# A Helical Minibinder Against a PH Domain-Containing Protein

A tryptophan, its indole ring able both to offer a broad nonpolar face and to donate a hydrogen bond, marked the helical part of this binding site. The target was a pleckstrin homology (PH) domain-containing protein from Edaphobacter aggregans, and the binder was an 85-residue, two-helix minibinder.

Target sequence: MRFYAQARLARISLPLLNLVACACQIQSTVRHPSTDHTLMAIFWGLITFLNAIAFWGTYWKVTPQGLLESRAMFLRRAIPYDIIQDVSPDDSPRGKQDNSRIRVSILLGKPLLVRPDEYERFVSALEQHLDPVLIHV

Starting binder: HRRHDDDDDDDDEEEERKREEKAEELLEKLFILYLKNFSKFYKAAKKLAASKGSPSEAENSAEFFAASKQLGKIDLRYLYLLAFN

The two are predicted to dock like this:
């Protein structure tokens, strides 16, 4: 089960605005053909592709074997459930401001800071694989 | 040693929080900058479209190209920060 980063206006708006900009550039290239406009259209095609990777490739996945972290499809960390020591609210000033950041404490590793788009479903999914005593949210 | 391990974990956790907080602030600034330059880009696109066949077409095309390039650079900076932080 996949959980994306909490939907913020910027995270949804930028890919949409990127698509509009790409369309504007393509239309300009059709109306005013030139080498410069064609190269810029290719540039926008690339930017649009990278936006798609960043938007769809950044998520958290709760699997039967463990918790997976994907960031722009490049950075994955697989966390077996048996090394998870604690699941609690993030007490940092930024975590309090967000109200939804969860800290997953890991044996011999960096804690995982998660802002899931579906907080209750994320906690419920973890409860299926973790001892409830470890979950303090 | 458990105390040393705990101190190391606290330092790593604090460093991770600090880095994430700085990245979030920069992403917000980049988004605001993107909106400003998107407006400029869109206005330049409309101006170029309205000037087809006029003496000002070449000047408006250069303006649009510059605005398009600037907007694309901001988009890439946003994506880089998102992917590597």
């Amino acid at each position: 089960m996949r959980f994306y980063a909490q939907a913020r206006l910027a995270r949804i708006s930028l890919p949409l605005l990127n698509l509009v900009a790409c369309a504007c550039q393509i239309q300009s290239t059709v109306r005013h053909p030139s080498t410069d406009h064609t190269l810029m259209a290719i540039f926008w095609g690339l930017i649009t592709f990278l936006n798609a990777i960043a938007f769809w490739g950044t998520y958290w996945k709760v699997t039967p074997q463990g918790l997976l972290e994907s960031r722009a499809m490049f950075l994955r960390r697989a966390i077996p459930y048996d090394i998870i020591q604690d699941v609690s609210p993030d007490d940092s000033p930024r975590g309090k401001q967000d109200n939804s950041r969860i800290r997953v404490s890991i044996l011999l590793g960096k804690p995982l800071l998660v802002r899931p788009d579906e907080y209750e479903r994320f906690v419920s999914a973890l409860e299926q694989h973790l001892d409830p005593v470890l979950i303090h949210v | 040693h458990r105390r040393h391990d705990d101190d190391d974990d606290d330092d790593d956790e604090e460093e991770e929080r600090k880095r994430e907080e700085k990245a979030e602030e920069l992403l917000e600034k980049l988004f605001i900058l993107y909106l400003k330059n998107f407006s400029k880009f869109y206005k330049a696109a409309k101006k170029l479209a309205a000037s087809k066949g006029s003496p000002s077409e070449a000047e408006n095309s250069a303006e649009f190209f510059a605005a398009s390039k600037q907007l694309g650079k901001i988009d890439l900076r946003y994506l880089y920060l998102l992917a590597f932080n």

All structures and binding changes described here were computed by a predictive model, not measured.

The acidic early part of the binder's first helix faced a patch rich in the target's arginines. The rest of that helix, and the second, lay along largely nonpolar target helices, including Trp44. Each mutant was built on the best design so far and compared with it, and its substitutions were carried forward only if predicted binding improved.

## The arginine patch and the helices around Trp44

With aspartate in place of Glu13 and phenylalanine in place of Ala45, the binder was expected to have about the same affinity. The shorter acid kept the salt bridge to the target's Arg103 but no longer reached Pro111. The new ring met the target's Cys24 and Gln27, to no net benefit.

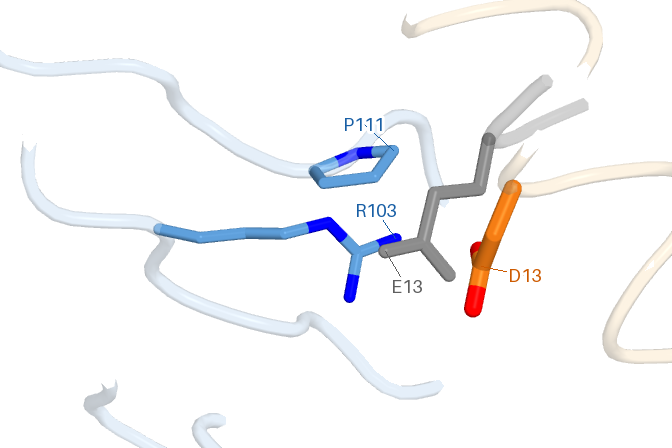
Aspartate in place of Glu13 beside the target's Arg103 and Pro111, with the old side chain gray, the new one orange and target residues blue. The close-ups each come from a single predicted structure, whose polar contacts are dashed; the description keeps to bonds found in a majority of the models.

Leucine in place of Lys52 and valine in place of Ser68 were expected to reduce affinity sharply. The loop lysine had only grazed the target's His32, but the serine, in the second helix, had hydrogen-bonded to the target's Gln25 and Trp44 and rested against Met40. Valine, lacking a hydroxyl, merely brushed the target's Phe43, and other contacts with Cys24 and His32 disappeared. The lost serine was the likelier cause, although it was not changed alone.

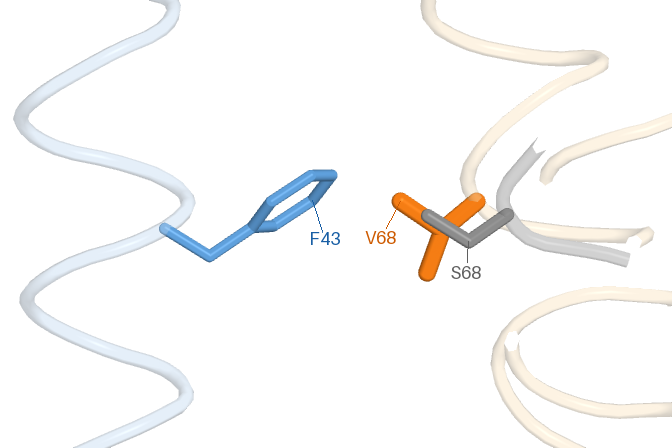
Valine in place of Ser68 near the target's Phe43, with the old binder laid onto the new pose.

A mutant with aspartate in place of Glu13 and alanine in place of Asp75 was expected to bind much as before. This time Asp13 found no steady partner. Alanine gave up a hydrogen bond to the target's Asn51 and most contact with Ile47, while the binder's Tyr34 gained hydrogen bonds to the target's Asn18, perhaps in compensation.

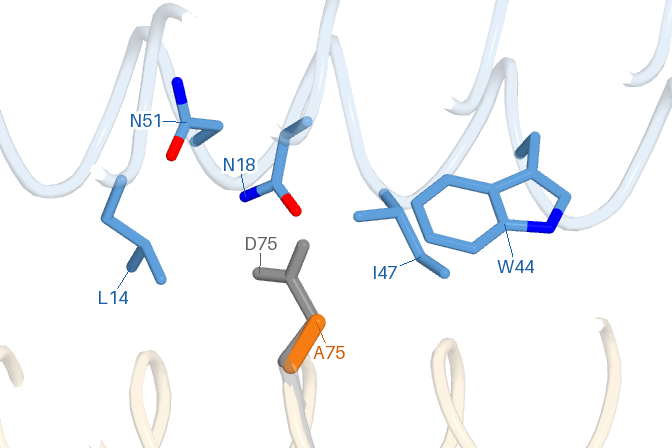
Alanine in place of Asp75 among the target's Leu14, Asn18, Trp44, Ile47 and Asn51.

## Along the first helix

Little change in affinity was expected from glutamine in place of Glu20 and leucine in place of Phe31. The amide exchanged a salt bridge with the target's Arg101 for a hydrogen bond to the backbone of Leu113. Leucine still touched the target's Leu14 but fell short of Ala10 and Ser13, which the ring had covered.

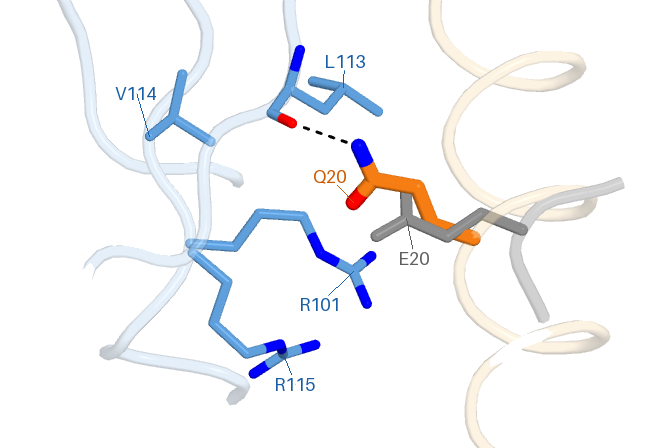
Glutamine in place of Glu20 with the target's Arg101, Leu113, Val114 and Arg115.

Histidines in place of Glu13 and Glu16, serine in place of Phe31 and arginine in place of Lys52 were together expected to leave affinity about level. His13 lay against the target's Arg103 and Pro111 without a salt bridge, and His16 reached the target's Leu113. Ser31 retained little of the ring's contact, and Arg52 met a like charge in the target's Arg31. Neither the acid at binder position 13 nor the ring at 31 appeared essential.

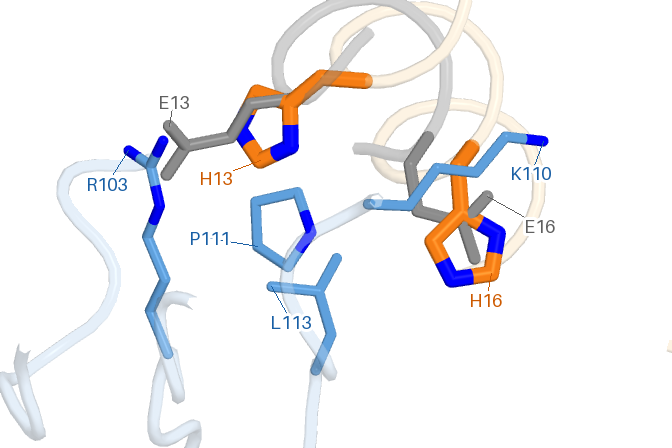
Histidines in place of Glu13 and Glu16 near the target's Arg103, Lys110, Pro111 and Leu113.

## Along the second helix

Glutamine in place of Glu13, arginine in place of Ser61, and glutamates in place of Lys73 and Leu79 gave a mutant expected to be neither stronger nor weaker. Gln13 kept only the target's Pro111, Arg61 leaned on the target's His37 where serine had hydrogen-bonded, and position 73 stayed out of contact. Glu79 preserved leucine's contacts with the target's Leu50 and Asn51, adding Ala54 and a hydrogen bond to the Asn51 backbone. Its methylene groups may have stood in for leucine.

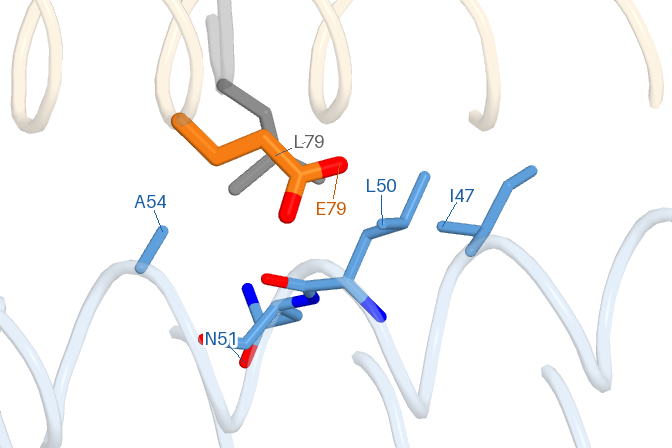
Glutamate in place of Leu79 beside the target's Ile47, Leu50, Asn51 and Ala54.

A far weaker binder was expected from aspartate in place of Glu13, tyrosine in place of Phe64, leucine in place of Phe65 and alanine in place of Leu71. The mutant could not be placed reliably on the target, so its contacts were unknown. Previously, Phe64 had covered the target's Gln25, Ser28 and His37, Phe65 its Asp36 and Met40, and Leu71 its Trp44. Disturbing this nonpolar cluster plausibly unseated the helix, but no single substitution could be blamed.

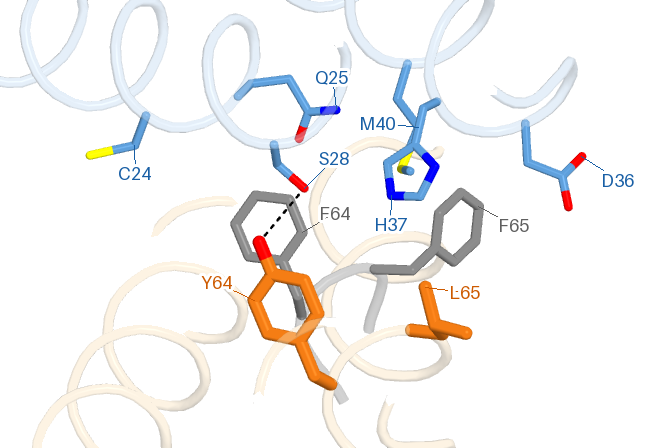
Tyrosine in place of Phe64 and leucine in place of Phe65, with the target's Cys24, Gln25, Ser28, Asp36, His37 and Met40.

Aspartate in place of Glu13, asparagine in place of Asp75, tyrosine in place of Leu82 and valine in place of Ala83 were expected to enhance affinity. Asp13 had no steady contact, while Asn75 hydrogen-bonded to the target's Asn18 as well as Asn51. At the helix end, where contact had been faint, Tyr82 spread over the target's Ala5, Ala54, Phe55 and Thr58. Val83 settled against the target's Ala54, Arg71 and Ala72, with a backbone hydrogen bond to Arg71. Fuller packing and a neutral amide may both have helped, and this mutant became the best design so far.

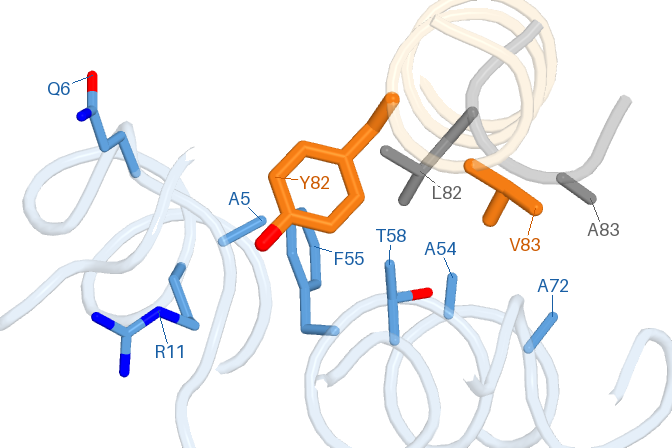
Tyrosine in place of Leu82 and valine in place of Ala83 among the target's Ala5, Gln6, Arg11, Ala54, Phe55, Thr58 and Ala72.

## The aromatic contacts of both helices

Affinity was expected to hold steady with phenylalanine in place of Tyr34 and lysine in place of Tyr82. Phe34 covered the target's Leu14 and Leu17 just as tyrosine had, so the hydroxyl seemed dispensable. Lys82 abandoned the ring's packing and made a backbone hydrogen bond to the target's Arg71, suggesting that Tyr82 alone did not explain the earlier gain.

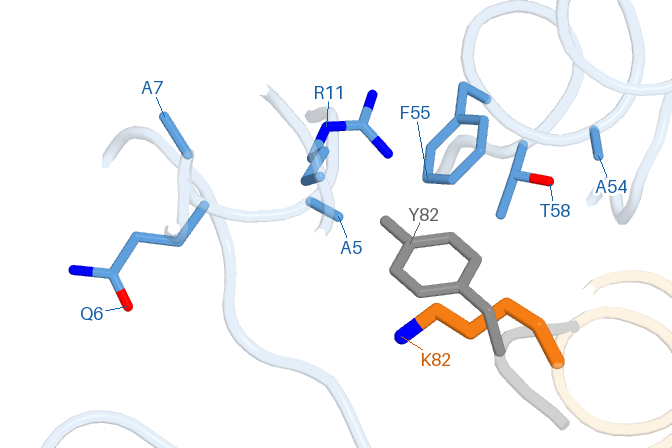
Lysine in place of Tyr82 near the target's Ala5, Gln6, Ala7, Arg11, Ala54, Phe55 and Thr58.

Phenylalanine in place of Tyr34, tyrosine in place of Phe41, leucine in place of Lys69 and alanine in place of Val83 were expected to make little difference to affinity. Phe34 again kept its contacts. Tyr41 stayed on the target's Ala21 and Cys24, adding a hydrogen bond to the Ala21 backbone. Leu69 pressed more closely on the target's Met40, possibly offsetting the looser fit of Ala83.

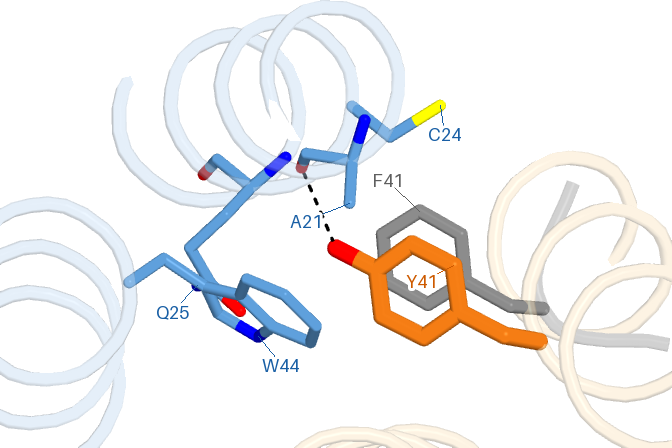
Tyrosine in place of Phe41 with the target's Ala21, Cys24, Gln25 and Trp44.

The mutant bearing threonine in place of Phe41 and tryptophan in place of Ser68 was expected to be a weaker binder. Threonine lost the target's Ala21 and Cys24. Tryptophan touched the target's Ala21, Gln25, Met40 and Trp44 and hydrogen-bonded to Gln25, but no longer to Trp44. Nearby, the binder's Phe38 and Tyr42 also lost contacts. The bulky indole may have propped the first helix away, although the missing ring at 41 could also have contributed.

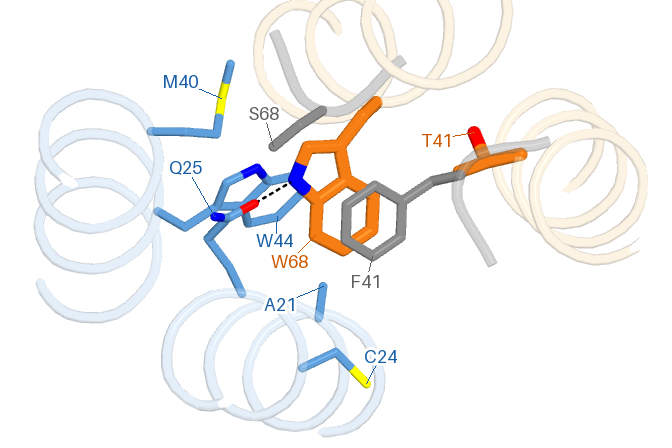
Tryptophan in place of Ser68 and threonine in place of Phe41, with the target's Ala21, Cys24, Gln25, Met40 and Trp44.

## The Met40 face and the charged patch

Proline in place of Glu20, alanine in place of Ser61, leucine in place of Lys69 and glutamine in place of Leu79 left expected affinity essentially unchanged. Pro20 and Ala61 forfeited the salt bridge to the target's Arg101 and the hydrogen bond to its His37, respectively. Leu69 met the target's Met40 and Phe43. Gln79 kept most of leucine's packing and hydrogen-bonded to the target backbone at Ile47 and Asn51, so a long polar side chain again seemed acceptable there.

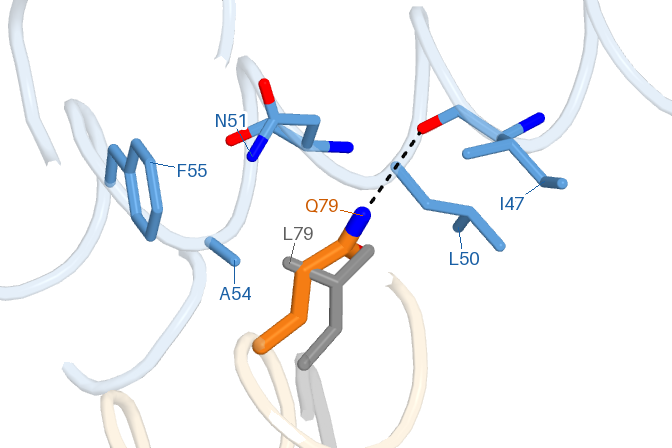
Glutamine in place of Leu79 among the target's Ile47, Leu50, Asn51, Ala54 and Phe55.

Aspartate in place of Glu21 and leucine in place of Phe65 were expected to yield a stronger binder. Glu21 had lacked a steady partner, whereas the shorter aspartate formed a salt bridge with the target's Arg101. Leu65 retained the target's Asp36 and Met40 and added His37. Either could have supplied the gain, and both were carried forward. Leu65 was therefore unlikely to have caused the earlier loss of a reliable pose by itself.

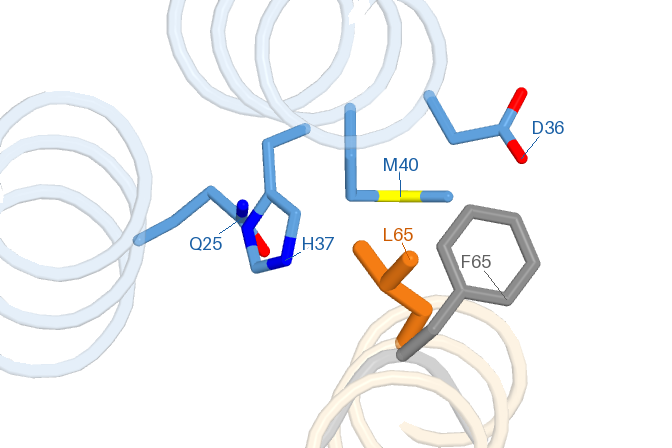
Leucine in place of Phe65 beside the target's Gln25, Asp36, His37 and Met40.

With leucine in place of Asp12 and serine in place of Arg17, affinity was expected to rise. Leucine brought an idle position against the target's Gly109 and Lys110. Arg17 had paired with the target's Asp90 but sat close to its positive Arg101; serine hydrogen-bonded to Asp90 without that repulsion. The binder's Asp13 and Asp21 also gained hydrogen bonds to the target's Ser105 and Ser92, respectively, suggesting a closer fit across the patch. This became the best design so far.

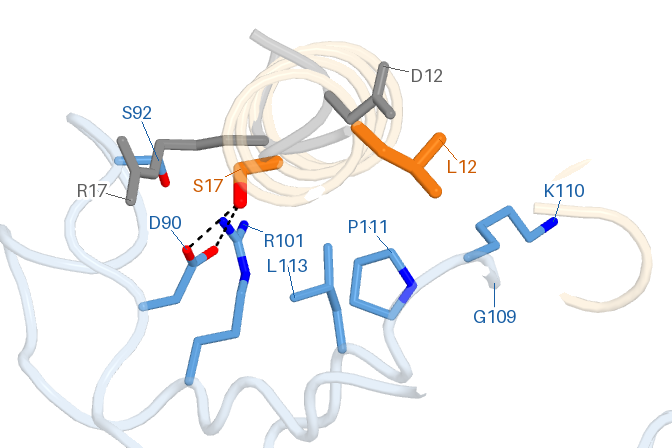
Serine in place of Arg17 and leucine in place of Asp12, with the target's Asp90, Ser92, Arg101, Gly109, Lys110, Pro111 and Leu113.

## Across the strands and helices

Glutamate in place of Asp13 and tyrosine in place of Phe38 were expected to give comparable affinity. Either acid engaged the target's Arg103, Ser105 and Pro111, so length seemed unimportant here. Tyr38 lost the target's Val20 but stayed on Leu17 and Ala21, hydrogen-bonding to their backbone.

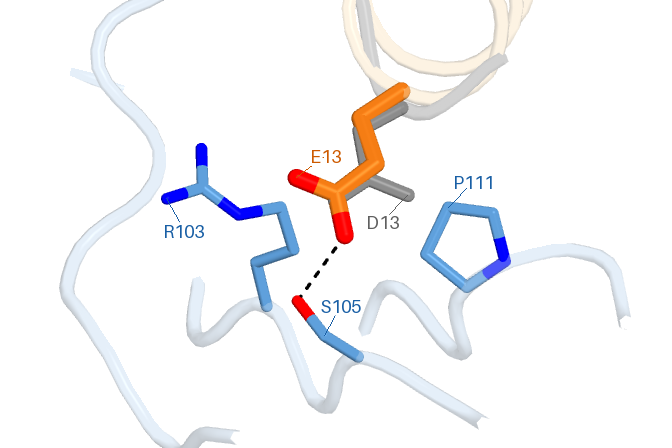
Glutamate in place of Asp13 with the target's Arg103, Ser105 and Pro111.

No appreciable shift in affinity was expected with threonine in place of Glu20 and methionine in place of Tyr82. Threonine touched the target's Arg101 and Leu113 as glutamate had. Methionine lost the target's Thr58 but kept Ala54, Phe55 and the backbone hydrogen bond to Arg71, which needs no particular side chain.

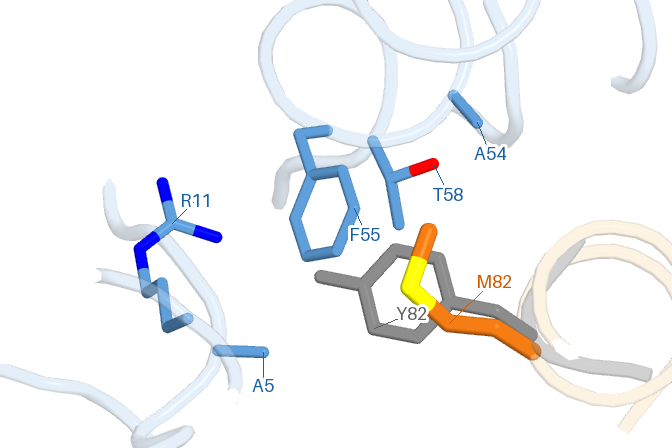
Methionine in place of Tyr82 near the target's Ala5, Arg11, Ala54, Phe55 and Thr58.

Lysine in place of Glu28 and methionine in place of Phe41 produced a binder expected to be about as strong. The charge reversal put a like charge beside the target's Arg94, but the binder's Glu25 took up a salt bridge with that arginine, perhaps cushioning the loss. Methionine held the target's Ala21 while releasing Cys24.

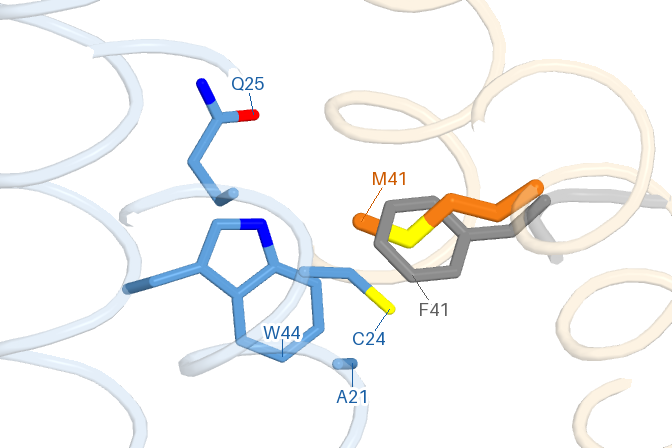
Methionine in place of Phe41 beside the target's Ala21, Cys24, Gln25 and Trp44.

## The whole interface

The best design overall carried Leu12, Asp13, Ser17, Asp21, Leu65, Asn75, Tyr82 and Val83. Its modelled interface was confident, and it was expected to be a far stronger binder than the start.

Final binder: HRRHDDDDDDDLDEEESKREDKAEELLEKLFILYLKNFSKFYKAAKKLAASKGSPSEAENSAEFLAASKQLGKINLRYLYLYVFN

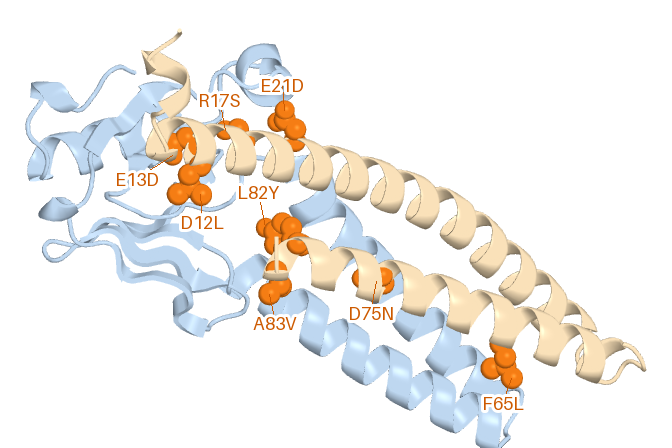
The final complex, with the target pale blue, the binder pale orange and side chains that differ from the start as orange spheres.

At the target's helices, the predictions favored a small hydroxyl at binder position 68, bonding to the target's Gln25 and Trp44, flanked by the binder's nonpolar Phe64, Leu65 and Leu71. They favored keeping large side chains at binder positions 34, 38 and 41, over the target's stretch from Leu14 to Cys24. Asparagine at 75 and fuller packing at 82 and 83 helped as a group, though each position tolerated alternatives.

At the charged patch, the predictions favored the binder's Asp21 and Glu24 facing the target's Arg94, Arg101 and Arg115, with a small polar residue at binder position 17 and leucine at 12. Binder positions 13, 20, 31, 61 and 79 were permissive.

The changes to avoid, all judged in combination, were valine or tryptophan at binder position 68, threonine at 41, and tyrosine at 64 together with alanine at 71. Each of the predicted losses involved disturbing the side chains around the target's Gln25 and Trp44.